# Interface changes in a nanobody against a Chrysiogenaceae outer membrane protein

The starting design was a 124-residue nanobody (VHH) that sat against a largely helical surface of an outer membrane protein from Chrysiogenaceae. All structures and binding outcomes described here were predicted computationally, not measured.

Target sequence, possibly a single domain: MKYCYHITLTATIFLLLTIAPSLQAKPCQYGYIDVQRAIDISSSGQQAIDLVKQDFDQKRQVIEERKDALARQKKELDRQQGNLSQPERQSAIEAYNMELASLRRFVEDANRQLEAQERSLTNRIVSEIGDVVRRYGEENNYCYIFELKNSGILYANQGHDITRTIVDIYDRISRQGRNETQ

Starting nanobody, numbered sequentially: QVQLVESGGGSVQAGGSLRLSCAASGSISSFNRMAWFRQAPGKGREGVAVITSRPHYADAVKGRFTISQDNAKNTLYLQMNSLKPEDTAMYYCAATTKISLGPGGLFASGFNYWGQGTQVTVSS

Predicted starting complex, target first:
Amino acid sequence: MKYCYHITLTATIFLLLTIAPSLQAKPCQYGYIDVQRAIDISSSGQQAIDLVKQDFDQKRQVIEERKDALARQKKELDRQQGNLSQPERQSAIEAYNMELASLRRFVEDANRQLEAQERSLTNRIVSEIGDVVRRYGEENNYCYIFELKNSGILYANQGHDITRTIVDIYDRISRQGRNETQ
Amino acid sequence: QVQLVESGGGSVQAGGSLRLSCAASGSISSFNRMAWFRQAPGKGREGVAVITSRPHYADAVKGRFTISQDNAKNTLYLQMNSLKPEDTAMYYCAATTKISLGPGGLFASGFNYWGQGTQVTVSS
């Protein structure tokens, strides 16, 4: 009886040692995002692109109409050159130069307004994407998520690109947020 | 130190085609946006096409011009079909590392790398 218990106990201990699960710490992940691509393919980014394009096209149309009017004014001055007195010619030249200067100021102001609008929308969308990235990184055991083009990366494996994953999350959250702000 | 060099310009009859190339000395995948601009005599420089993840075009060229890039060859392209005399201009390649929206990429002020330009002349 003592030999049977010793053999059974030794075999039981040996079996427990051979079937023990392997425990190891999970290594954290690395990823990168192309933020410009994320903006360009996201729903919110496309809506902002369309808004800026509409305003740009509107301002361009006004600028082209005024350029054409100036061109007609200049041609009329050249056509009437010999029929105007010196004071009349000088007054017409001054009026042309004033309108040209006015148009140049309008173009400069329009470009400044469009750039400010674009920058404001871009900053908001970049911030929102950044929040999604941070949350995704925390929830999925990431050590680092790099911005592809501004982090000094010399080489990145395409399998670590999370751009589309982040955009899918961002688009879903953006839809949910719009539905809840009634 | 990125340098951009355009090629493929020339003279063509109306209705013809040209393909412009822009070779970069650095990796074009490091840019957030690349674009083609043009400047006709007596006119301001205007955006023609911009590319990031997807192309955007000026209305005057939409459906006739195609912007593309080949990262392996480090080259930006502009395929120009159905050319018109109004397309006569000096064409410039441009690039930026700035993050921007698509239509904003049609503003010359948004770009900090420029080529020297290639002439395109379209005769009637």

CDR3 supplied the hydrophobic contacts, with I99 against target V35, L101 among target A48, I49, E118 and L121, and F107 against target F56 and L114. Binder R33 in CDR1 formed a salt bridge with target D40, and binder D59 in CDR2 paired with target K53 and R60. Each variant was compared with the baseline, the best design up to that point.

## 1. L101I+S109N

L101I+S109N was predicted to be tolerated, leaving the baseline unchanged. Isoleucine kept leucine's contacts with target A48, I49 and L121, added I39 and T122, and moved its backbone hydrogen bond from E118 to T122. Asparagine, like serine, hydrogen-bonded to target E115. Both changes preserved the local chemistry, which probably explains the similar result.

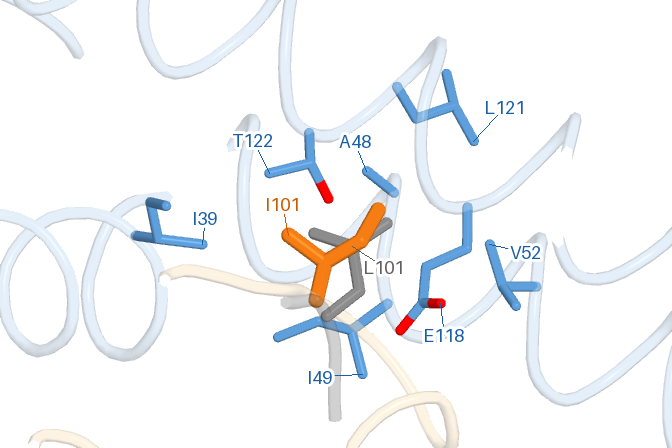
L101I, with the old side chain in gray, the new in orange, and target residues including I39, I49, L121 and T122 in blue. The close-ups each come from a single predicted structure, whose polar contacts are dashed; some don't hold up in repeat predictions, and the text doesn't count them.

## 2. S29D+L101F

S29D+L101F underperformed in silico. Binder position 29 in CDR1 only grazed target K149 before and after. Phenylalanine retained the backbone hydrogen bond to target E118 and reached I39, T122 and I125. These added contacts did not explain the decline, which could have come from either change.

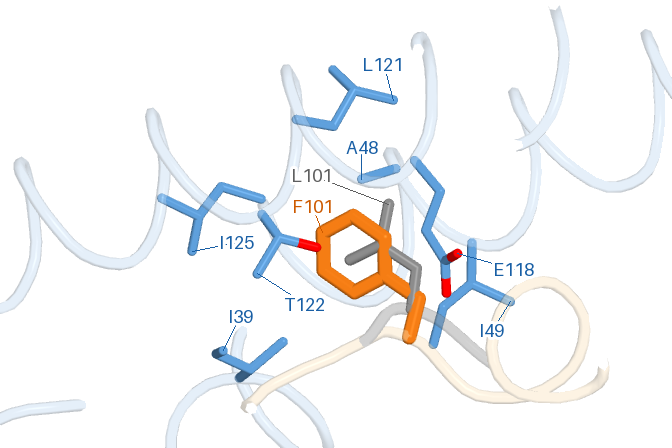
L101F among target I39, A48, I49, E118, L121, T122 and I125.

## 3. F31M

F31M was predicted to be harmless but was not carried forward. Both residues at this CDR1 position hydrogen-bonded to target K149 through the backbone, an interaction that apparently did not need the aromatic ring.

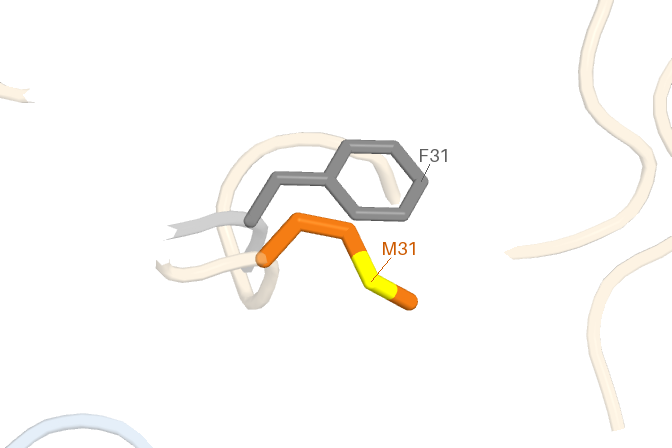
F31M, with no target residue near enough to be drawn.

## 4. P103F+G110S

P103F+G110S outperformed the starting design in silico and became the baseline. Proline had rested against target I49 and K53, whereas phenylalanine met V52, K53 and F56, taking over the F56 contact from binder F107. Binder S110 brushed target E118, where glycine had made no stable contact, and binder L101 gained a backbone hydrogen bond to target T122. An aromatic ring plausibly suited the hydrophobic patch at target V52 and F56, although neither change was tested alone.

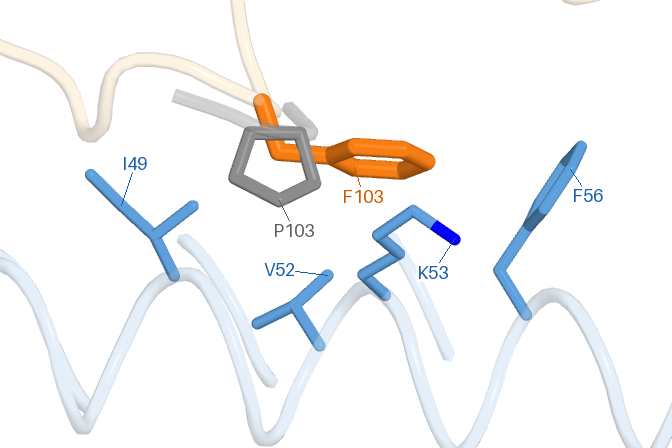
P103F beside target I49, V52, K53 and F56.

## 5. S30Y+S100Y

Predicted binding was weaker with S30Y+S100Y. Binder position 30 remained marginal to target K149. Binder Y100 kept serine's backbone hydrogen bond to target Q36 and also leaned on E118, which lost its contact with binder F107. The larger ring may have competed for space within CDR3, but an effect of S30Y could not be excluded.

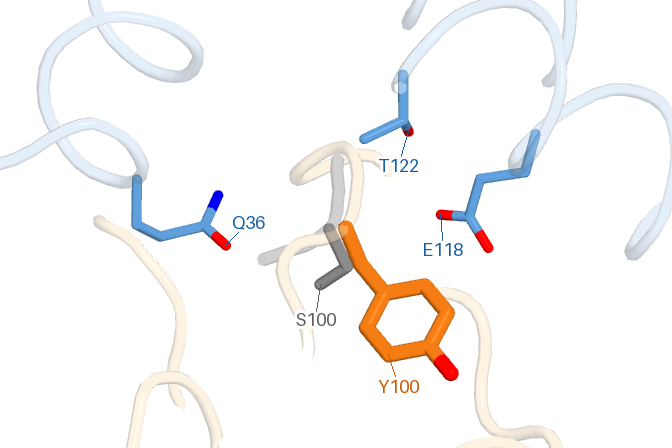
S100Y near target Q36, E118 and T122.

## 6. F31D+S53G+F103W

F31D+S53G+F103W was predicted to be damaging. Binder D31 retained the backbone bond to target K149, and position 53 stayed at the fringe of target D40. Tryptophan only skimmed target V52 and F56, where phenylalanine had fitted closely, and binder N32 lost contact with target Q36. A poorer fit of the bulkier ring was one possible cause among these combined changes.

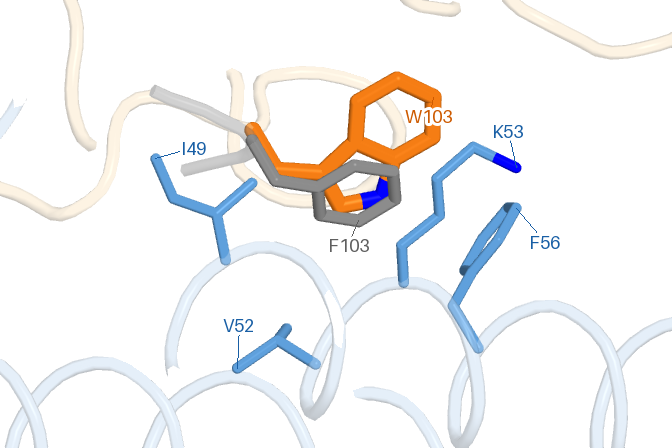
F103W beside target I49, V52, K53 and F56.

## 7. S30N+N32Y+I99N

The predicted effect of S30N+N32Y+I99N was strongly negative. Binder position 30 remained peripheral. Binder Y32 kept the contact with target Q36, added K149 and hydrogen-bonded to E147, while binder N99 left target V35 for I39 and V126. A polar amide among hydrophobic residues or added bulk in CDR1 could each carry a cost, but the contacts did not single out a cause.

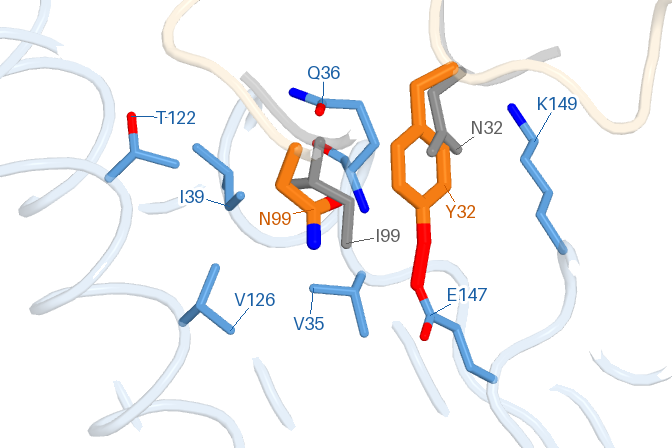
I99N and N32Y with target V35, Q36, I39, V126, E147 and K149.

## 8. L101Q

L101Q was predicted to be harmful. Glutamine hydrogen-bonded to target T122 but gave up leucine's contacts with A48 and L121 and its backbone bond to E118. The salt bridge between binder R33 and target D40 also disappeared, although binder T52 gained a hydrogen bond to that aspartate. New polar bonds apparently could not replace leucine's fit in this largely hydrophobic pocket.

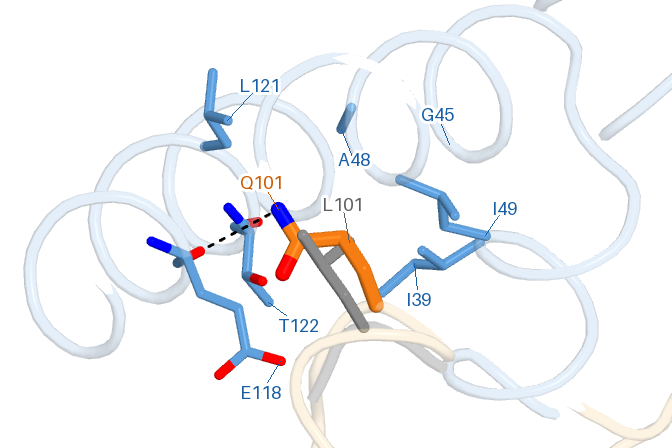
L101Q among target residues including A48, I49, E118, L121 and T122.

## 9. L101P+G104S+G105S

L101P+G104S+G105S underperformed by a wide margin in silico. Proline touched target E118 and T122 but lost the backbone bonds to both, along with the contacts to A48, I49 and L121. Binder S104 gained a backbone bond to target E118, and position 105 still made no lasting contact. Proline lacks a backbone NH and serine is less flexible than glycine, so the changes may together have both vacated the pocket and constrained the loop.

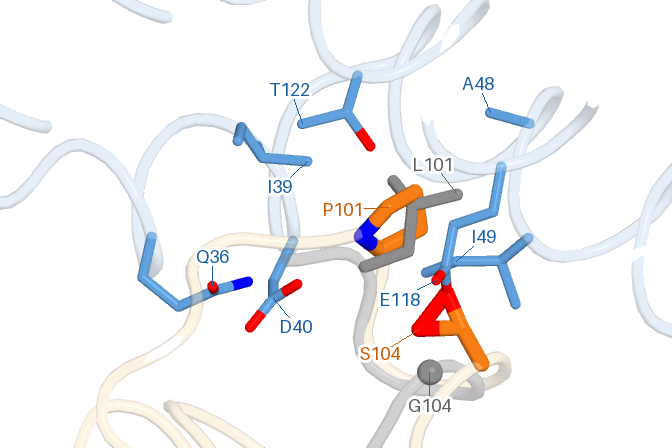
L101P and G104S with target residues including A48, I49, E118 and T122.

## 10. S109D

S109D weakened predicted binding. Serine had hydrogen-bonded to target E115, whereas aspartate placed a negative charge beside that glutamate, probably turning a favorable contact into a repulsive one.

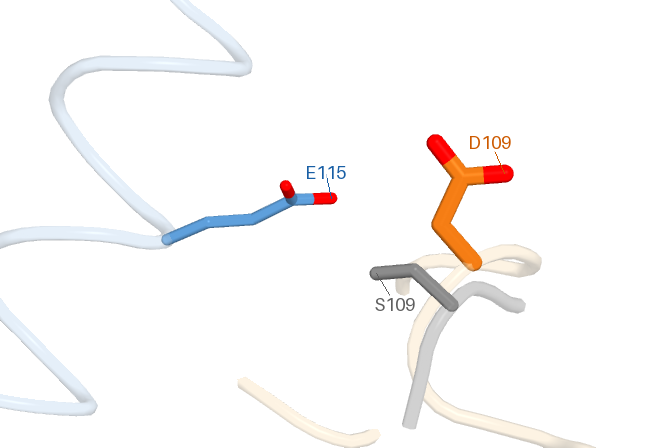
S109D next to target E115.

## 11. S109G

The predicted effect of S109G was negative. Glycine lost the hydrogen bond to target E115, and binder F107 lost contact with target E118. Since asparagine had kept the bond in a tolerated variant, while aspartate and glycine both fared worse, the position appeared to favor a hydrogen-bond donor.

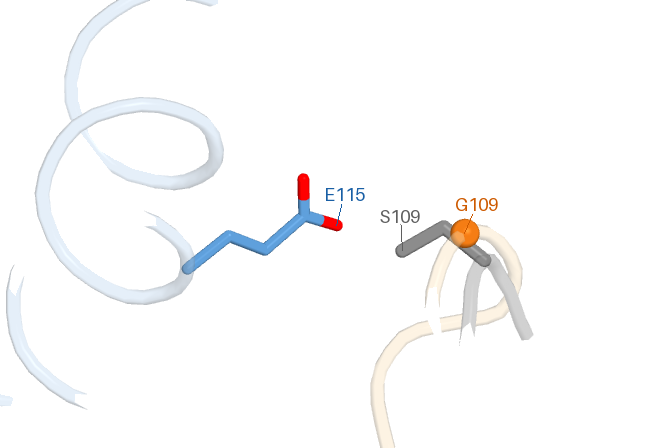
S109G next to target E115.

## 12. R33P+R54H

R33P+R54H was predicted to be severely damaging. In the baseline, binder R33 lay against target Q36 and paired with D40, while binder R54 only brushed target Q46, I49 and D50. The variant could not be placed reliably on the target, so its contacts were unknown. Loss of the salt bridge or distortion of CDR1 by proline was plausible, but neither change was isolated.

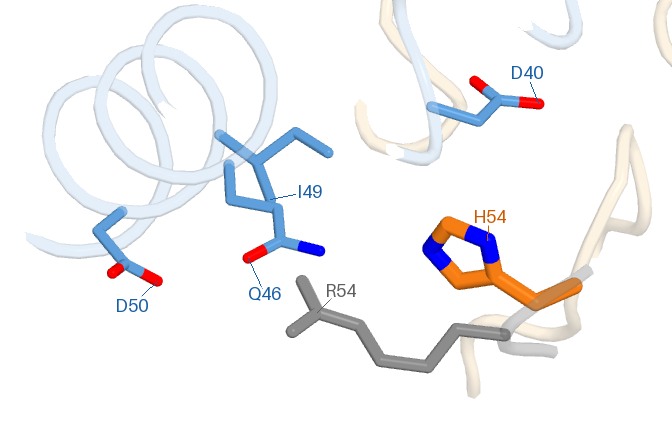
R54H with target D40, Q46, I49 and D50.

## 13. N32R

N32R was predicted to be advantageous and joined the baseline. Asparagine had rested on target Q36, whereas arginine lay along K149 and formed a salt bridge with E147. The new charge pair apparently outweighed the loss of backbone bonds from binder F31 to target K149 and from binder L101 to target T122.

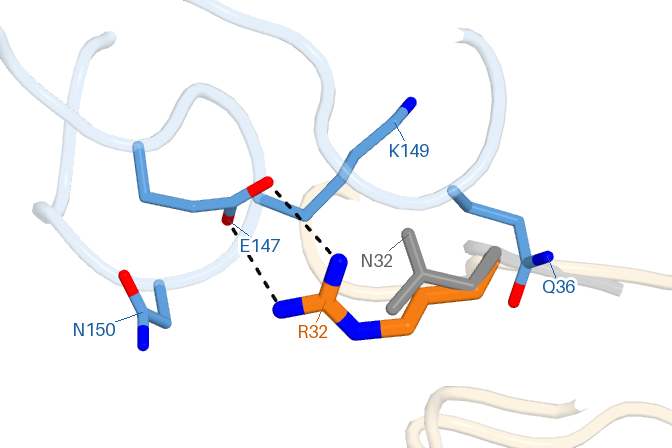
N32R near target Q36, E147, K149 and N150.

## 14. R32N+G102F+A108G

Predicted binding was stronger with R32N+G102F+A108G, which became the baseline. Restoring binder N32 gave up the salt bridge to target E147 and recovered the Q36 contact, and binder F31 regained its bond to target K149. Where binder G102 had made no stable contact, phenylalanine lay against target V52, K53 and F56 and formed a backbone bond to E118. Binder position 108 had no steady partner in either form.

The pose shifted, bringing binder framework residue E46 into a salt bridge with target R60, though also near the like-charged E64. Binder F103 lost target K53, and binder F107 lost target L114 and E115. The added aromatic packing was the likeliest source of the gain, but G102F was not tested alone.

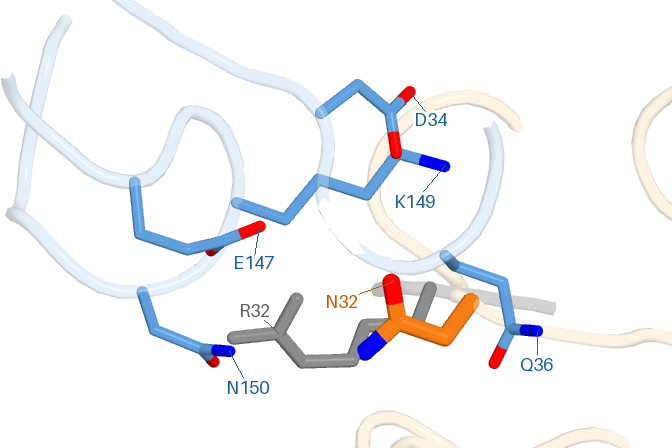
R32N near target D34, Q36, E147, K149 and N150.

## 15. I99N

I99N was predicted to be tolerated, and the baseline kept isoleucine. The residue exchanged contacts with target V35 and T122 for I39 and V126. This suggested that I99N alone did not account for the large loss in variant 7, although the baseline had since changed.

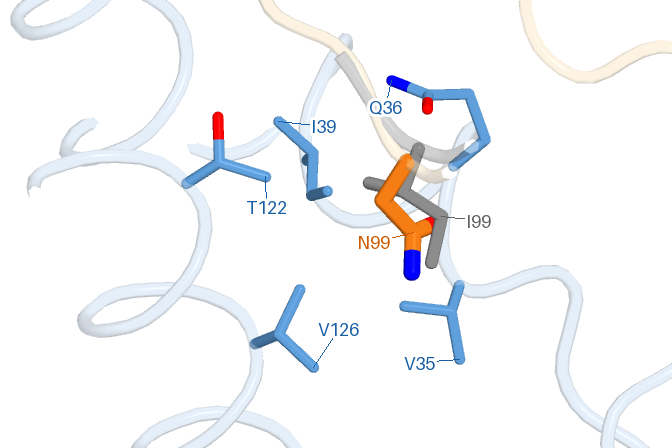
I99N among target V35, Q36, I39, T122 and V126.

## 16. R33Y

R33Y was predicted to be very harmful. Tyrosine lost the salt bridge to target D40 and made only glancing contact with Q36. Elsewhere, binder H56 lost target I49, and target R60 paired with binder D59 instead of E46. This single change supported the inference that a positive charge facing target D40 helped anchor the nanobody.

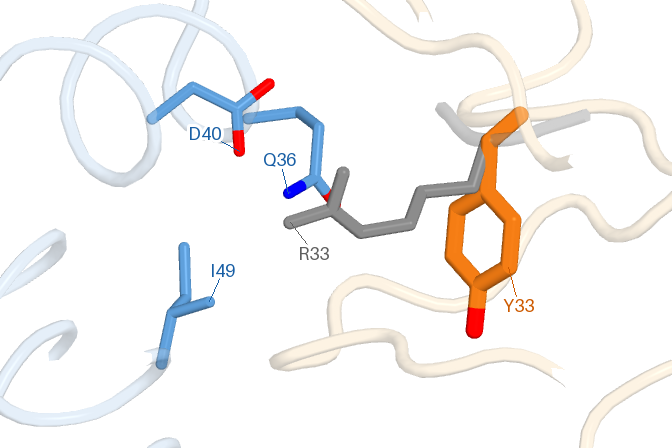
R33Y near target Q36, D40 and I49.

## 17. T52W+S100T+G104N

Predicted binding was much weaker with T52W+S100T+G104N. Binder T52 had contacted target Q36 and hydrogen-bonded to D40, whereas tryptophan only grazed D40 and I49. Neighboring binder S53 also lost its backbone bond to target D40. Binder T100 preserved the backbone bond to target Q36, but N104 lost glycine's bond to target E118. Added bulk at binder position 52, 104 or both probably disrupted these close polar contacts.

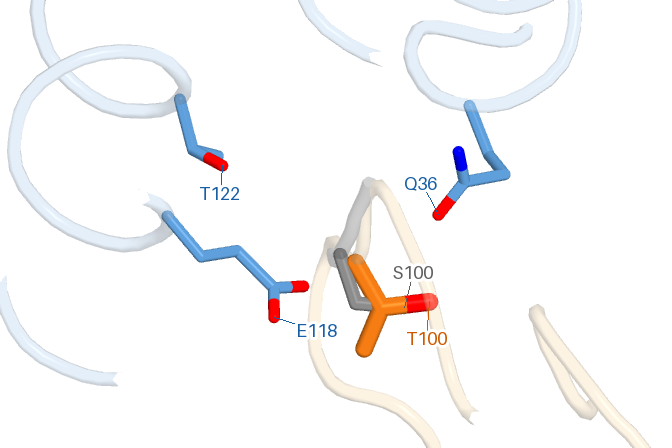
S100T near target Q36, E118 and T122.

## 18. G104R

G104R markedly underperformed in silico. Arginine lost the backbone bond to target E118 and merely brushed F56. The pose shifted, and although binder F107 regained target L114 and E115, the links from binder E46 to target R60 and from binder S53 to target D40 were broken. This part of CDR3 appeared unable to accommodate a long, charged side chain.

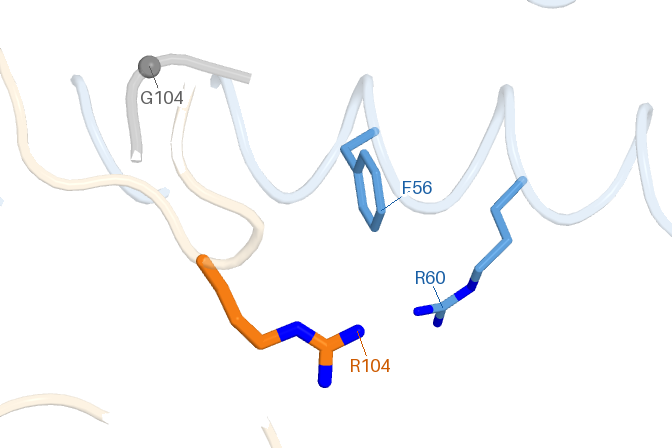
G104R near target F56 and R60, with the old binder laid onto the new pose.

## Final design and target preferences

Variant 14 was the best design overall, with much stronger predicted binding than the start and a confidently modelled interface. It carried G102F+P103F+A108G+G110S, all in CDR3.

Final sequence: QVQLVESGGGSVQAGGSLRLSCAASGSISSFNRMAWFRQAPGKGREGVAVITSRPHYADAVKGRFTISQDNAKNTLYLQMNSLKPEDTAMYYCAATTKISLFFGGLFGSSFNYWGQGTQVTVSS

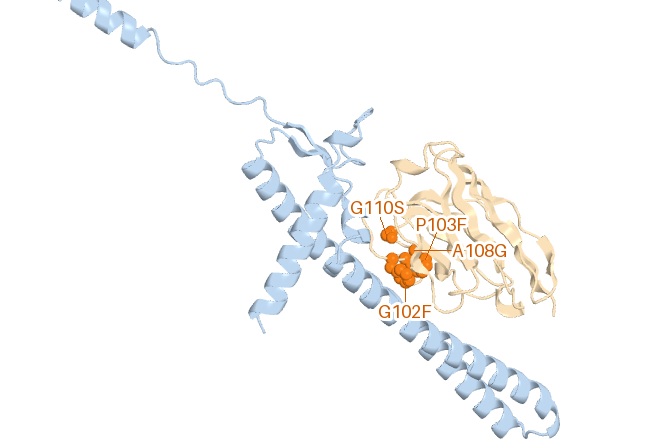
The final complex, with the target in pale blue, the binder in pale orange and side chains that differ from the start as orange spheres.

The predictions favored a hydrophobic CDR3 laid along the target's helices. This meant an aliphatic residue at binder position 101 against target A48, I49 and L121, and phenylalanines at 102 and 103 around target F56. Binder L106 and F107 extended this surface toward target V107, N111 and L114, but were never varied.

Among polar contacts, the predictions favored binder R33 facing target D40, supported by binder T52 and S53, and a neutral hydrogen-bond donor at 109 facing target E115. Glycine at binder position 104 was favored for the backbone approach to target E118. Arginine at binder position 32 was predicted to be helpful on its own, although the final design did without it, and M31 and N99 were tolerated.

The predictions argued most directly against glutamine at binder position 101, tyrosine at 33, arginine at 104, and aspartate or glycine at 109. Proline at 33 or 101, phenylalanine at 101 and tryptophan at 52 or 103 also looked unfavorable, but were seen only alongside other changes.